The target is a phage terminase small subunit from Mycobacteriaceae.

Target sequence: MKKSPMPPKLGESGRALWRQVAEEFAIDEHERLVLVRACRTLDLIDQLQAVVDREGLIAESSQGSRAHPALTEMRQQQLVLVRLLKTLRLEFGEQQQAKPTTLRSVGA

Starting antibody Fv, with heavy chain (HC) and light chain (LC) each numbered sequentially: VH: QVQLQESGPGLVKPSETLSLTCSVSGASISYYGWIWIRQPAGKGLEWIGRFSYSGRIKYNPSLRSRVTMSVDTSKNQFSLKLTSVTAADTAVYYCARLLSSLRSLYLIDYWGQGTLVTVSS VL: DIQMTQSPATLSASVGDRVSITCRASQSISSYLAWYQQKPGKAPKLLIYKASTLQSGVPSRFSGSGSGSEFTLTISSLQPDDFAIYYCQQSDSSPFTFGQGTKVEIK

Predicted structure:
Amino acid sequence: MKKSPMPPKLGESGRALWRQVAEEFAIDEHERLVLVRACRTLDLIDQLQAVVDREGLIAESSQGSRAHPALTEMRQQQLVLVRLLKTLRLEFGEQQQAKPTTLRSVGA
Amino acid sequence: QVQLQESGPGLVKPSETLSLTCSVSGASISYYGWIWIRQPAGKGLEWIGRFSYSGRIKYNPSLRSRVTMSVDTSKNQFSLKLTSVTAADTAVYYCARLLSSLRSLYLIDYWGQGTLVTVSS
Amino acid sequence: DIQMTQSPATLSASVGDRVSITCRASQSISSYLAWYQQKPGKAPKLLIYKASTLQSGVPSRFSGSGSGSEFTLTISSLQPDDFAIYYCQQSDSSPFTFGQGTKVEIK
């Protein structure tokens, strides 16, 4: 099985995730498609974080102050990322401090 | 269909370098991971070093300072060097195919026949 | 490192017996466990991967079970060809580690 080429236009976090998986494990085409989506989702989360860093946690509108919409979208994208990683059956933090048993079990 | 064959000297003097080559047929070495494993007489199995199908190499930390692996894709071979050998390095040495997949993670599905390397004066 | 402990070290049995070998990991490895068979003078042969999936060409009398940290290899009706040493291997993380082996010998 050939080494899968890195997709274009990944950011730092997307490239790091890609390398962690694709350099260690052989992946087939459907796994590759899911991994590409996971990498791009991770980069989107970074972009949303950069918006919050620049604009603050609170957004102003004609209806008053609210949590910045990028925070809400970040939360949704984090849920999407978890689902994509579960689809790949990836295990995170096998030797890390954050080790919820359920995540490791789902990765099996 | 996939076959692996170890080759190299069966006798090595203490303090010298053990060198082995694995010849692979029935599969391209570039598409898979590969691993060296040894087994002293009457003892268990110990991995020595491996490389992924992407070419990254990792060594068993207990041997890392003395071990080097290399790949020759043109000959479809990979090799092992273990320096400064002692009698404790006497073992049967196996080369094998290491599968790394998201479904089963790390498996060793095809093994060579093994070659005994004796470290003796 | 994840330590793998097999029991028993030696198992004496007769042809036709149902035998079981256990393997315990020092921490959870989900279902990432493989079983190998090794006959004298020969290389190990993969029997089972991912705890319970039979490798192609392996007779159906072999089965595996377990998850987390405790796993079992079962031979439902022992045949003369099954007298060998059996190793478990955790395939969850590097460094890959093997159990110390279980010898199945004729009673």

All structures and outcomes here come from computational prediction, and real binding may differ.

## Mutant 1: LC S30Q

Here's my read on LC S30Q: probably no real difference in predicted affinity. The serine in CDR-L1 hydrogen bonds to target E91, whereas the longer glutamine only grazes it as the pose shifts. That bond seems dispensable, and the starting design remains the running best.

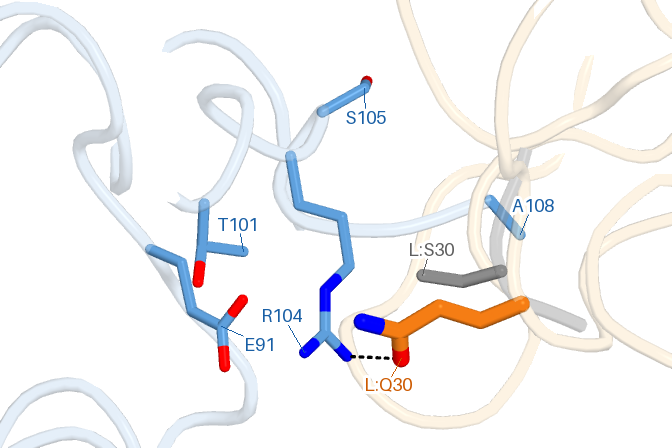
LC S30Q near target E91, R104 and S105, with the old side chain in gray, the new one in orange and target residues in blue. In every panel, a dashed line is a polar contact in that particular model; a bond that most other predictions lack is treated as absent in the text.

## Mutant 2: HC Y106A/LC S93Y

According to the prediction, HC Y106A/LC S93Y binds worse than the running best. HC Y106, in CDR-H3, hydrogen bonds to target E24 and rests against E24 and F25, while LC S93 only brushes target Q95. The mutant has no reliable pose. Losing the well-connected tyrosine is the likelier cause, though the changes aren't separated, and neither is kept.

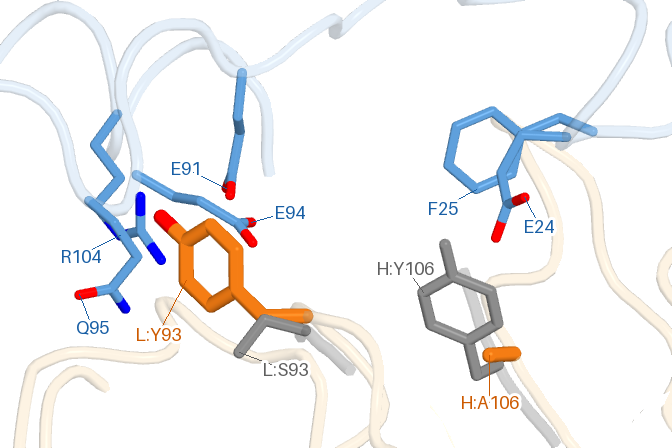
HC Y106A/LC S93Y laid onto the earlier design's pose, with target E24, F25 and Q95.

## Mutant 3: HC Y31D/S101T

Adding HC Y31D/S101T should make predicted binding tighter, and this becomes the running best. In CDR-H1, the tyrosine lay against target M1 and K2 and shared a backbone hydrogen bond with M1; the aspartate hardly reaches M1. HC 101 skims target F25 and A26 either way, and HC R103 loses its salt bridge to target D28.

These contacts don't explain the gain. An acid might suit the target's lysine-rich N-terminus, but neither change can be credited alone.

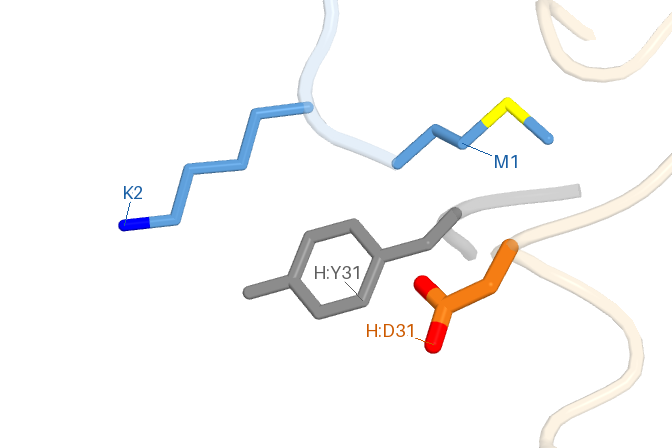
HC Y31D beside target M1 and K2.

## Mutant 4: HC S52T

My read on HC S52T is that predicted affinity stays about level. Threonine preserves this CDR-H2 position's hydrogen bond to the target's E23 backbone and adds contact with E24. As the pose shifts, HC K58 gains a salt bridge to target E24, but HC Y53 lets go of target K3 and A22. Gains and losses may cancel, and the serine stays.

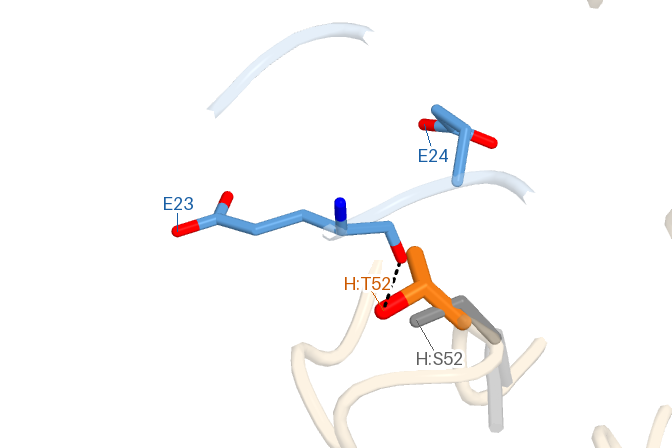
HC S52T with target E23 and E24.

## Mutant 5: HC Y106V

The prediction has HC Y106V binding far worse than the running best, so it is dropped. The tyrosine's contacts with target E24 and F25 give way to an uncertain pose. Valine is hydrophobic, but short and unable to hydrogen bond through its side chain. Together with the alanine in mutant 2, this suggests the site needs tyrosine's reach, ring or hydroxyl.

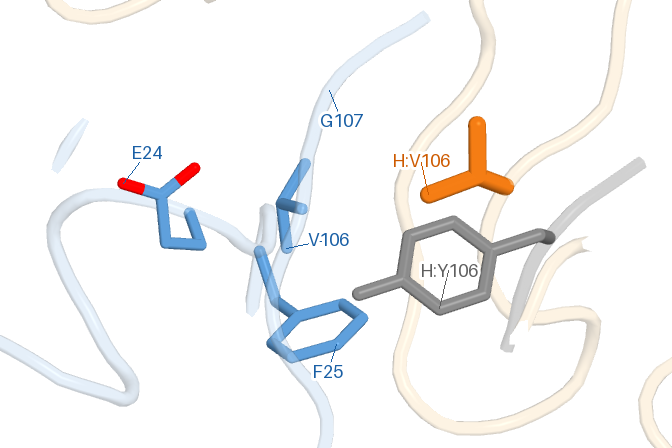
HC Y106V with target E24 and F25.

## Mutant 6: HC Y53A

Putting HC Y53A into the binder is expected to weaken binding. This CDR-H2 tyrosine nestles among target K2, K3, F25 and A26 and hydrogen bonds to the A22 backbone. Alanine manages only a glancing contact with target M1. Although HC D31 settles against M1 in the shifted pose, that apparently cannot replace the lost bulk. The tyrosine stays.

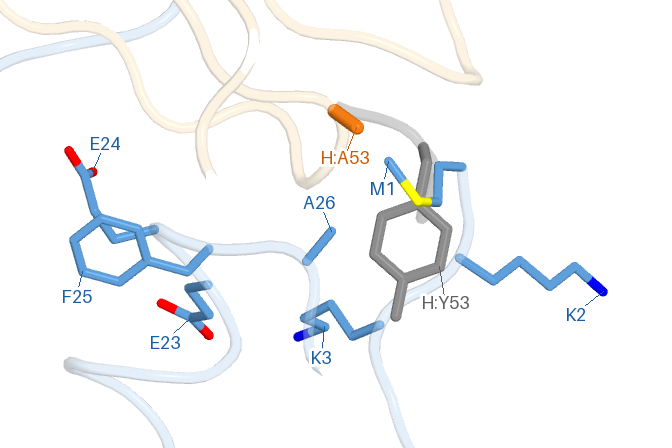
HC Y53A with target M1, K2, K3, F25 and A26.

## Mutant 7: HC Y32Q

For HC Y32Q, I read the prediction as no real change in affinity. The CDR-H1 tyrosine leans on target M1, which glutamine scarcely meets. The pose also shifts, taking HC R103 and LC K50 away from the like-charged target R89. Either the M1 contact matters little or reduced repulsion offsets its loss. The running best stands.

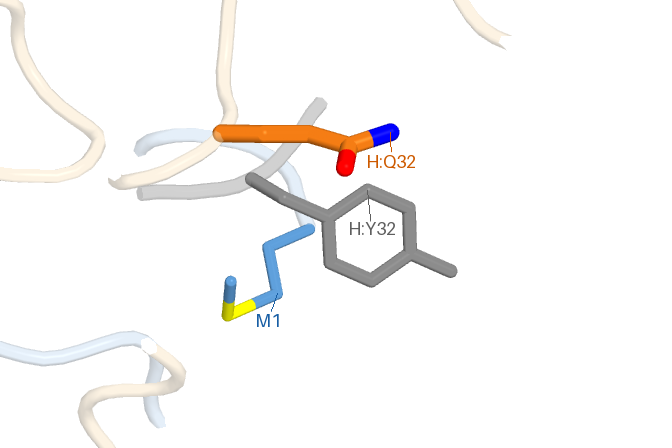
HC Y32Q next to target M1.

## Mutant 8: HC S100R/LC S28N

According to the model, HC S100R/LC S28N binds far worse than the running best, and both changes are discarded. HC S100 sits against target F25 and makes a backbone-to-backbone hydrogen bond with A26, while LC S28 has no consistent contact. The mutant finds no convincing pose. Arginine may be too large for this close CDR-H3 approach, though it isn't tested alone.

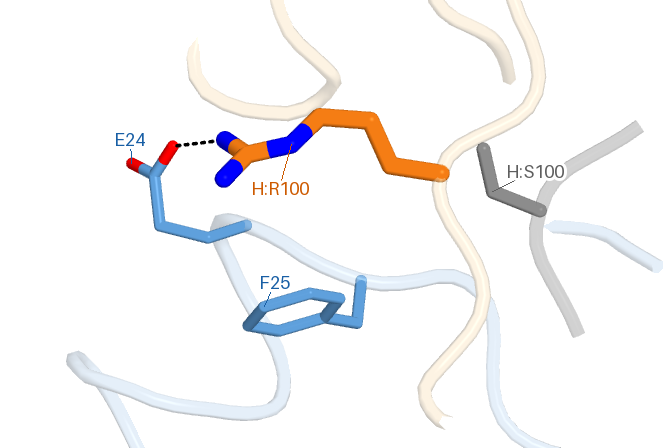
HC S100R with target E24 and F25.

## Mutant 9: LC Y32W

Adding LC Y32W should leave predicted binding about the same. Tyrosine and tryptophan both make only faint contact with target R89, so the larger CDR-L1 ring seems to buy nothing. The shifted pose separates HC R103 from target R89, again without a net benefit, and the change is not kept.

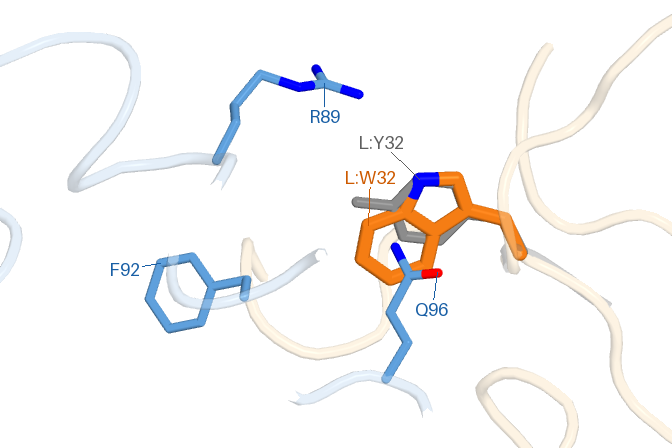
LC Y32W near target R89, F92 and Q96, with the old binder laid onto the new pose.

## Mutant 10: HC T101S/R103K

Here's my read on HC T101S/R103K: predicted affinity probably holds steady, so the running best is unchanged. Serine skims target F25 and A26 just as threonine does. In the shifted pose, lysine has no lasting target contact, whereas arginine sat near the like-charged target R89. Both CDR-H3 positions seem to tolerate conservative swaps, at least together.

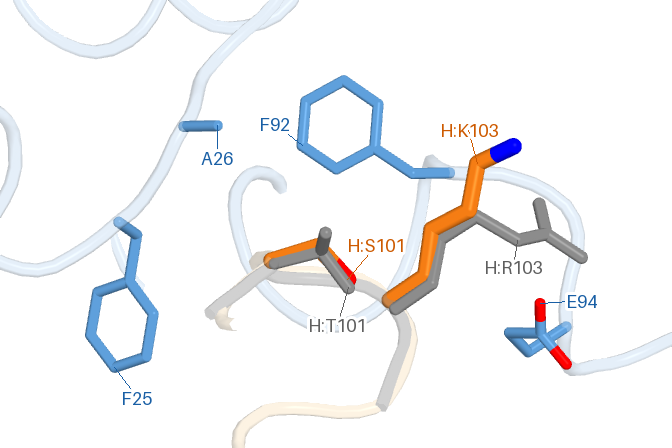
HC T101S/R103K near target F25, A26, F92 and E94, with the old binder laid onto the new pose.

## Mutant 11: HC D31Y/L102T

The HC D31Y/L102T variant is predicted to bind far worse than the running best and is set aside. HC D31 only brushes target M1, but HC L102 plugs a largely hydrophobic pocket formed by target V21, F25, I27, E31, L88 and L90. The model can no longer place the binder with confidence.

The starting design docked with tyrosine at HC 31, so suspicion falls on L102T. A smaller, more polar threonine would fill that pocket poorly.

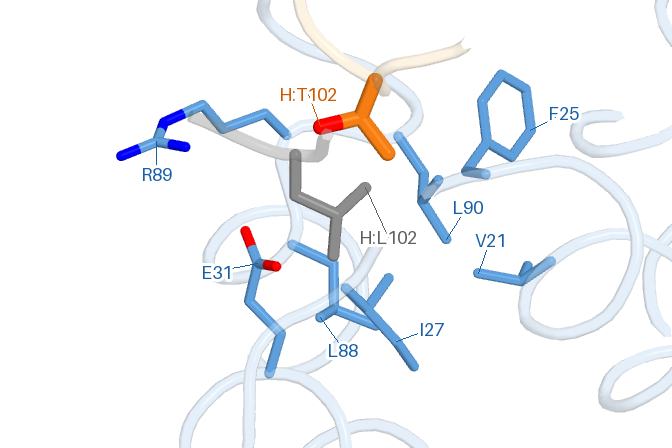
HC L102T among target V21, F25, I27, E31, L88 and L90.

## Mutant 12: LC S28R

With LC S28R added, expected binding is essentially unchanged. The CDR-L1 serine has no regular partner, and arginine merely grazes target R104. Elsewhere, LC Y32 gains contact and a hydrogen bond with target V106, and LC D92 forms a salt bridge with target R104. These extra links to the target's C-terminal tail bring no clear advantage, so the serine stays.

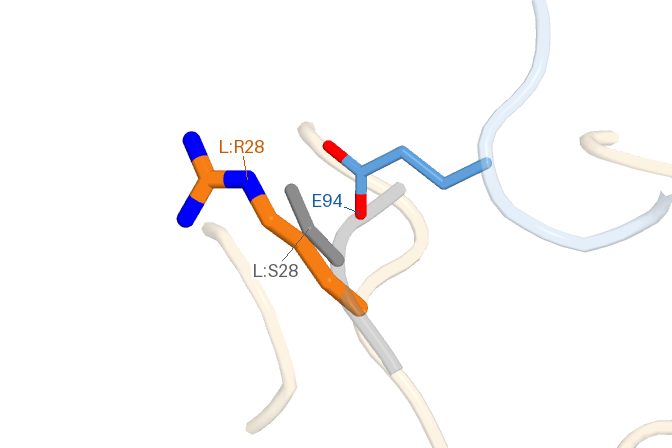
LC S28R with target E94.

## Mutant 13: HC Y53I/LC S28P

My read on HC Y53I/LC S28P is a probable draw in predicted affinity, and neither change carries forward. Of the tyrosine's contacts, isoleucine retains only target A26, and LC 28 stays clear of the target. Since alanine at HC 53 fared worse, hydrophobic bulk may matter more there than the hydroxyl. The proline and a pose shift, which moves HC R103 away from target R89, make that uncertain.

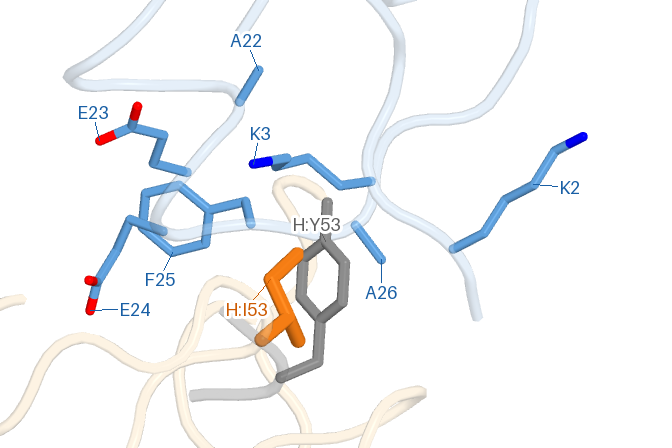
HC Y53I with target K2, K3, A22, F25 and A26.

## Mutant 14: HC L105R

According to the prediction, HC L105R binds far better than the running best and takes its place. Leucine in this CDR-H3 position lies against target F25. Arginine preserves that contact and also hydrogen bonds to the target's R89 backbone. Its hydrocarbon stem can plausibly stand in for leucine while its tip reaches a backbone carbonyl.

HC L102 also gains a backbone hydrogen bond with target A26, and HC Y53 meets target E24, although HC S52 loses its bond to target E23.

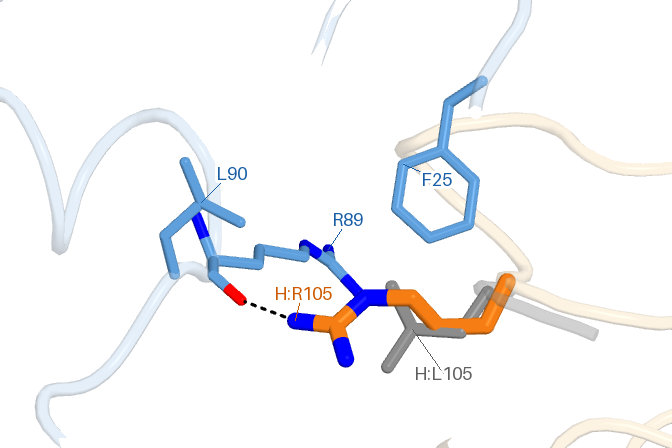
HC L105R with target F25, R89 and L90.

## Mutant 15: LC S30Q

Adding LC S30Q to the binder that now carries HC R105 should tighten predicted binding, making this the running best. Here the serine has no stable contact, while glutamine lies along target R89 and hydrogen bonds to its backbone. LC S31 and LC Y32 also engage target R89, and HC Y106 bonds to the target's S105 backbone.

The same change made no real difference in mutant 1. The intervening changes, perhaps especially HC R105, seem to bring target R89 within glutamine's reach.

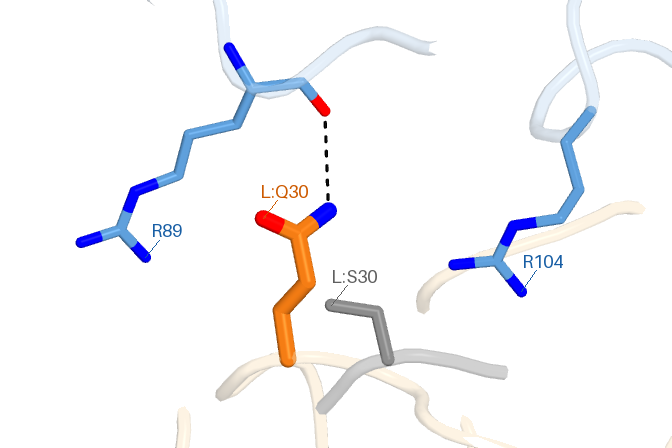
LC S30Q with target R89 and R104.

## Mutant 16: HC R105L

Here's my read on HC R105L: probably a large loss in predicted affinity, so the arginine stays. Leucine still touches target F25 but cannot bond to the R89 backbone. Hydrogen bonds from LC Q30 to target R89, HC L102 to target A26 and HC Y106 to target S105 disappear too. The arginine appears to organize contacts across both chains.

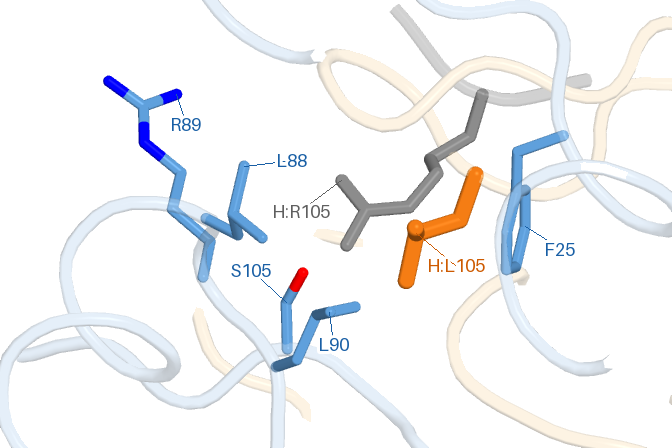
HC R105L with target F25, R89 and S105.

## Mutant 17: LC Y32T

The prediction has LC Y32T binding worse than the running best, and it is not kept. Tyrosine now rests against target R89, whereas threonine makes no dependable contact. LC Q30 and LC S31 lose their hydrogen bonds to target R89, as does HC Y106 to target S105. With tryptophan tolerated earlier, the likely need is an aromatic ring, a natural surface for arginine to lie on.

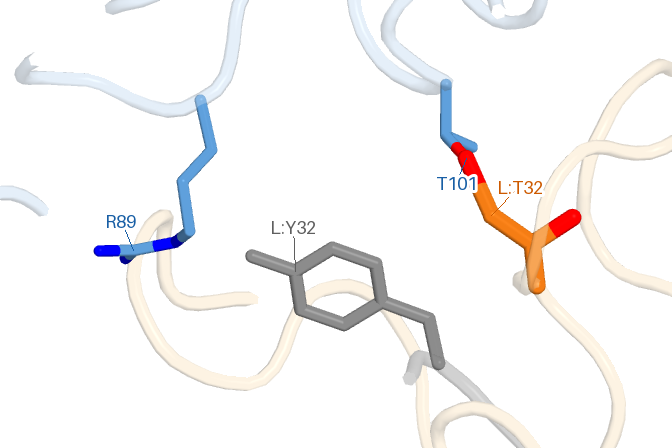
LC Y32T with target R89 and T101.

## What the target wants

The overall best is mutant 15, which carries HC Y31D/S101T/L105R and LC S30Q. It has a confidently modelled interface and is predicted to bind far better than the start.

Final sequence: VH: QVQLQESGPGLVKPSETLSLTCSVSGASISDYGWIWIRQPAGKGLEWIGRFSYSGRIKYNPSLRSRVTMSVDTSKNQFSLKLTSVTAADTAVYYCARLLSTLRSRYLIDYWGQGTLVTVSS VL: DIQMTQSPATLSASVGDRVSITCRASQSIQSYLAWYQQKPGKAPKLLIYKASTLQSGVPSRFSGSGSGSEFTLTISSLQPDDFAIYYCQQSDSSPFTFGQGTKVEIK

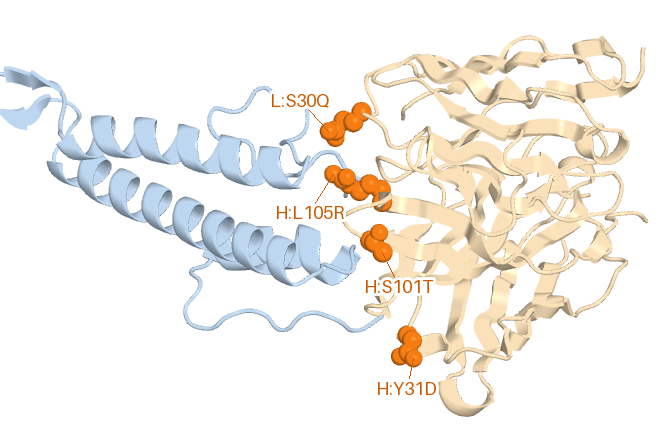
The final complex, with the target in pale blue, the binder in pale orange and side chains that differ from the start as orange spheres.

The predictions favor a binder built around target F25. They point to a hydrophobic leucine at HC 102 for the adjoining pocket, a small residue at HC 100 beside the target's A26 backbone, and tyrosine at HC 106 against target E24 and F25. HC 53 appears to need bulk, with tyrosine the best-supported choice.

They also favor linking that patch to target R89. Arginine at HC 105 spans the two, and with it in place, glutamine at LC 30 and an aromatic ring at LC 32 help hold R89. HC D31 and T101 help as a pair, for unclear reasons, while HC 32, HC 52, HC 103 and LC 28 tolerate some substitution.

The changes to avoid, on these predictions, are shrinking HC Y106 or LC Y32, cutting HC Y53 to alanine and returning HC 105 to leucine. Crowding HC 100 and making HC 102 small and polar also look costly, though each is seen only alongside another change.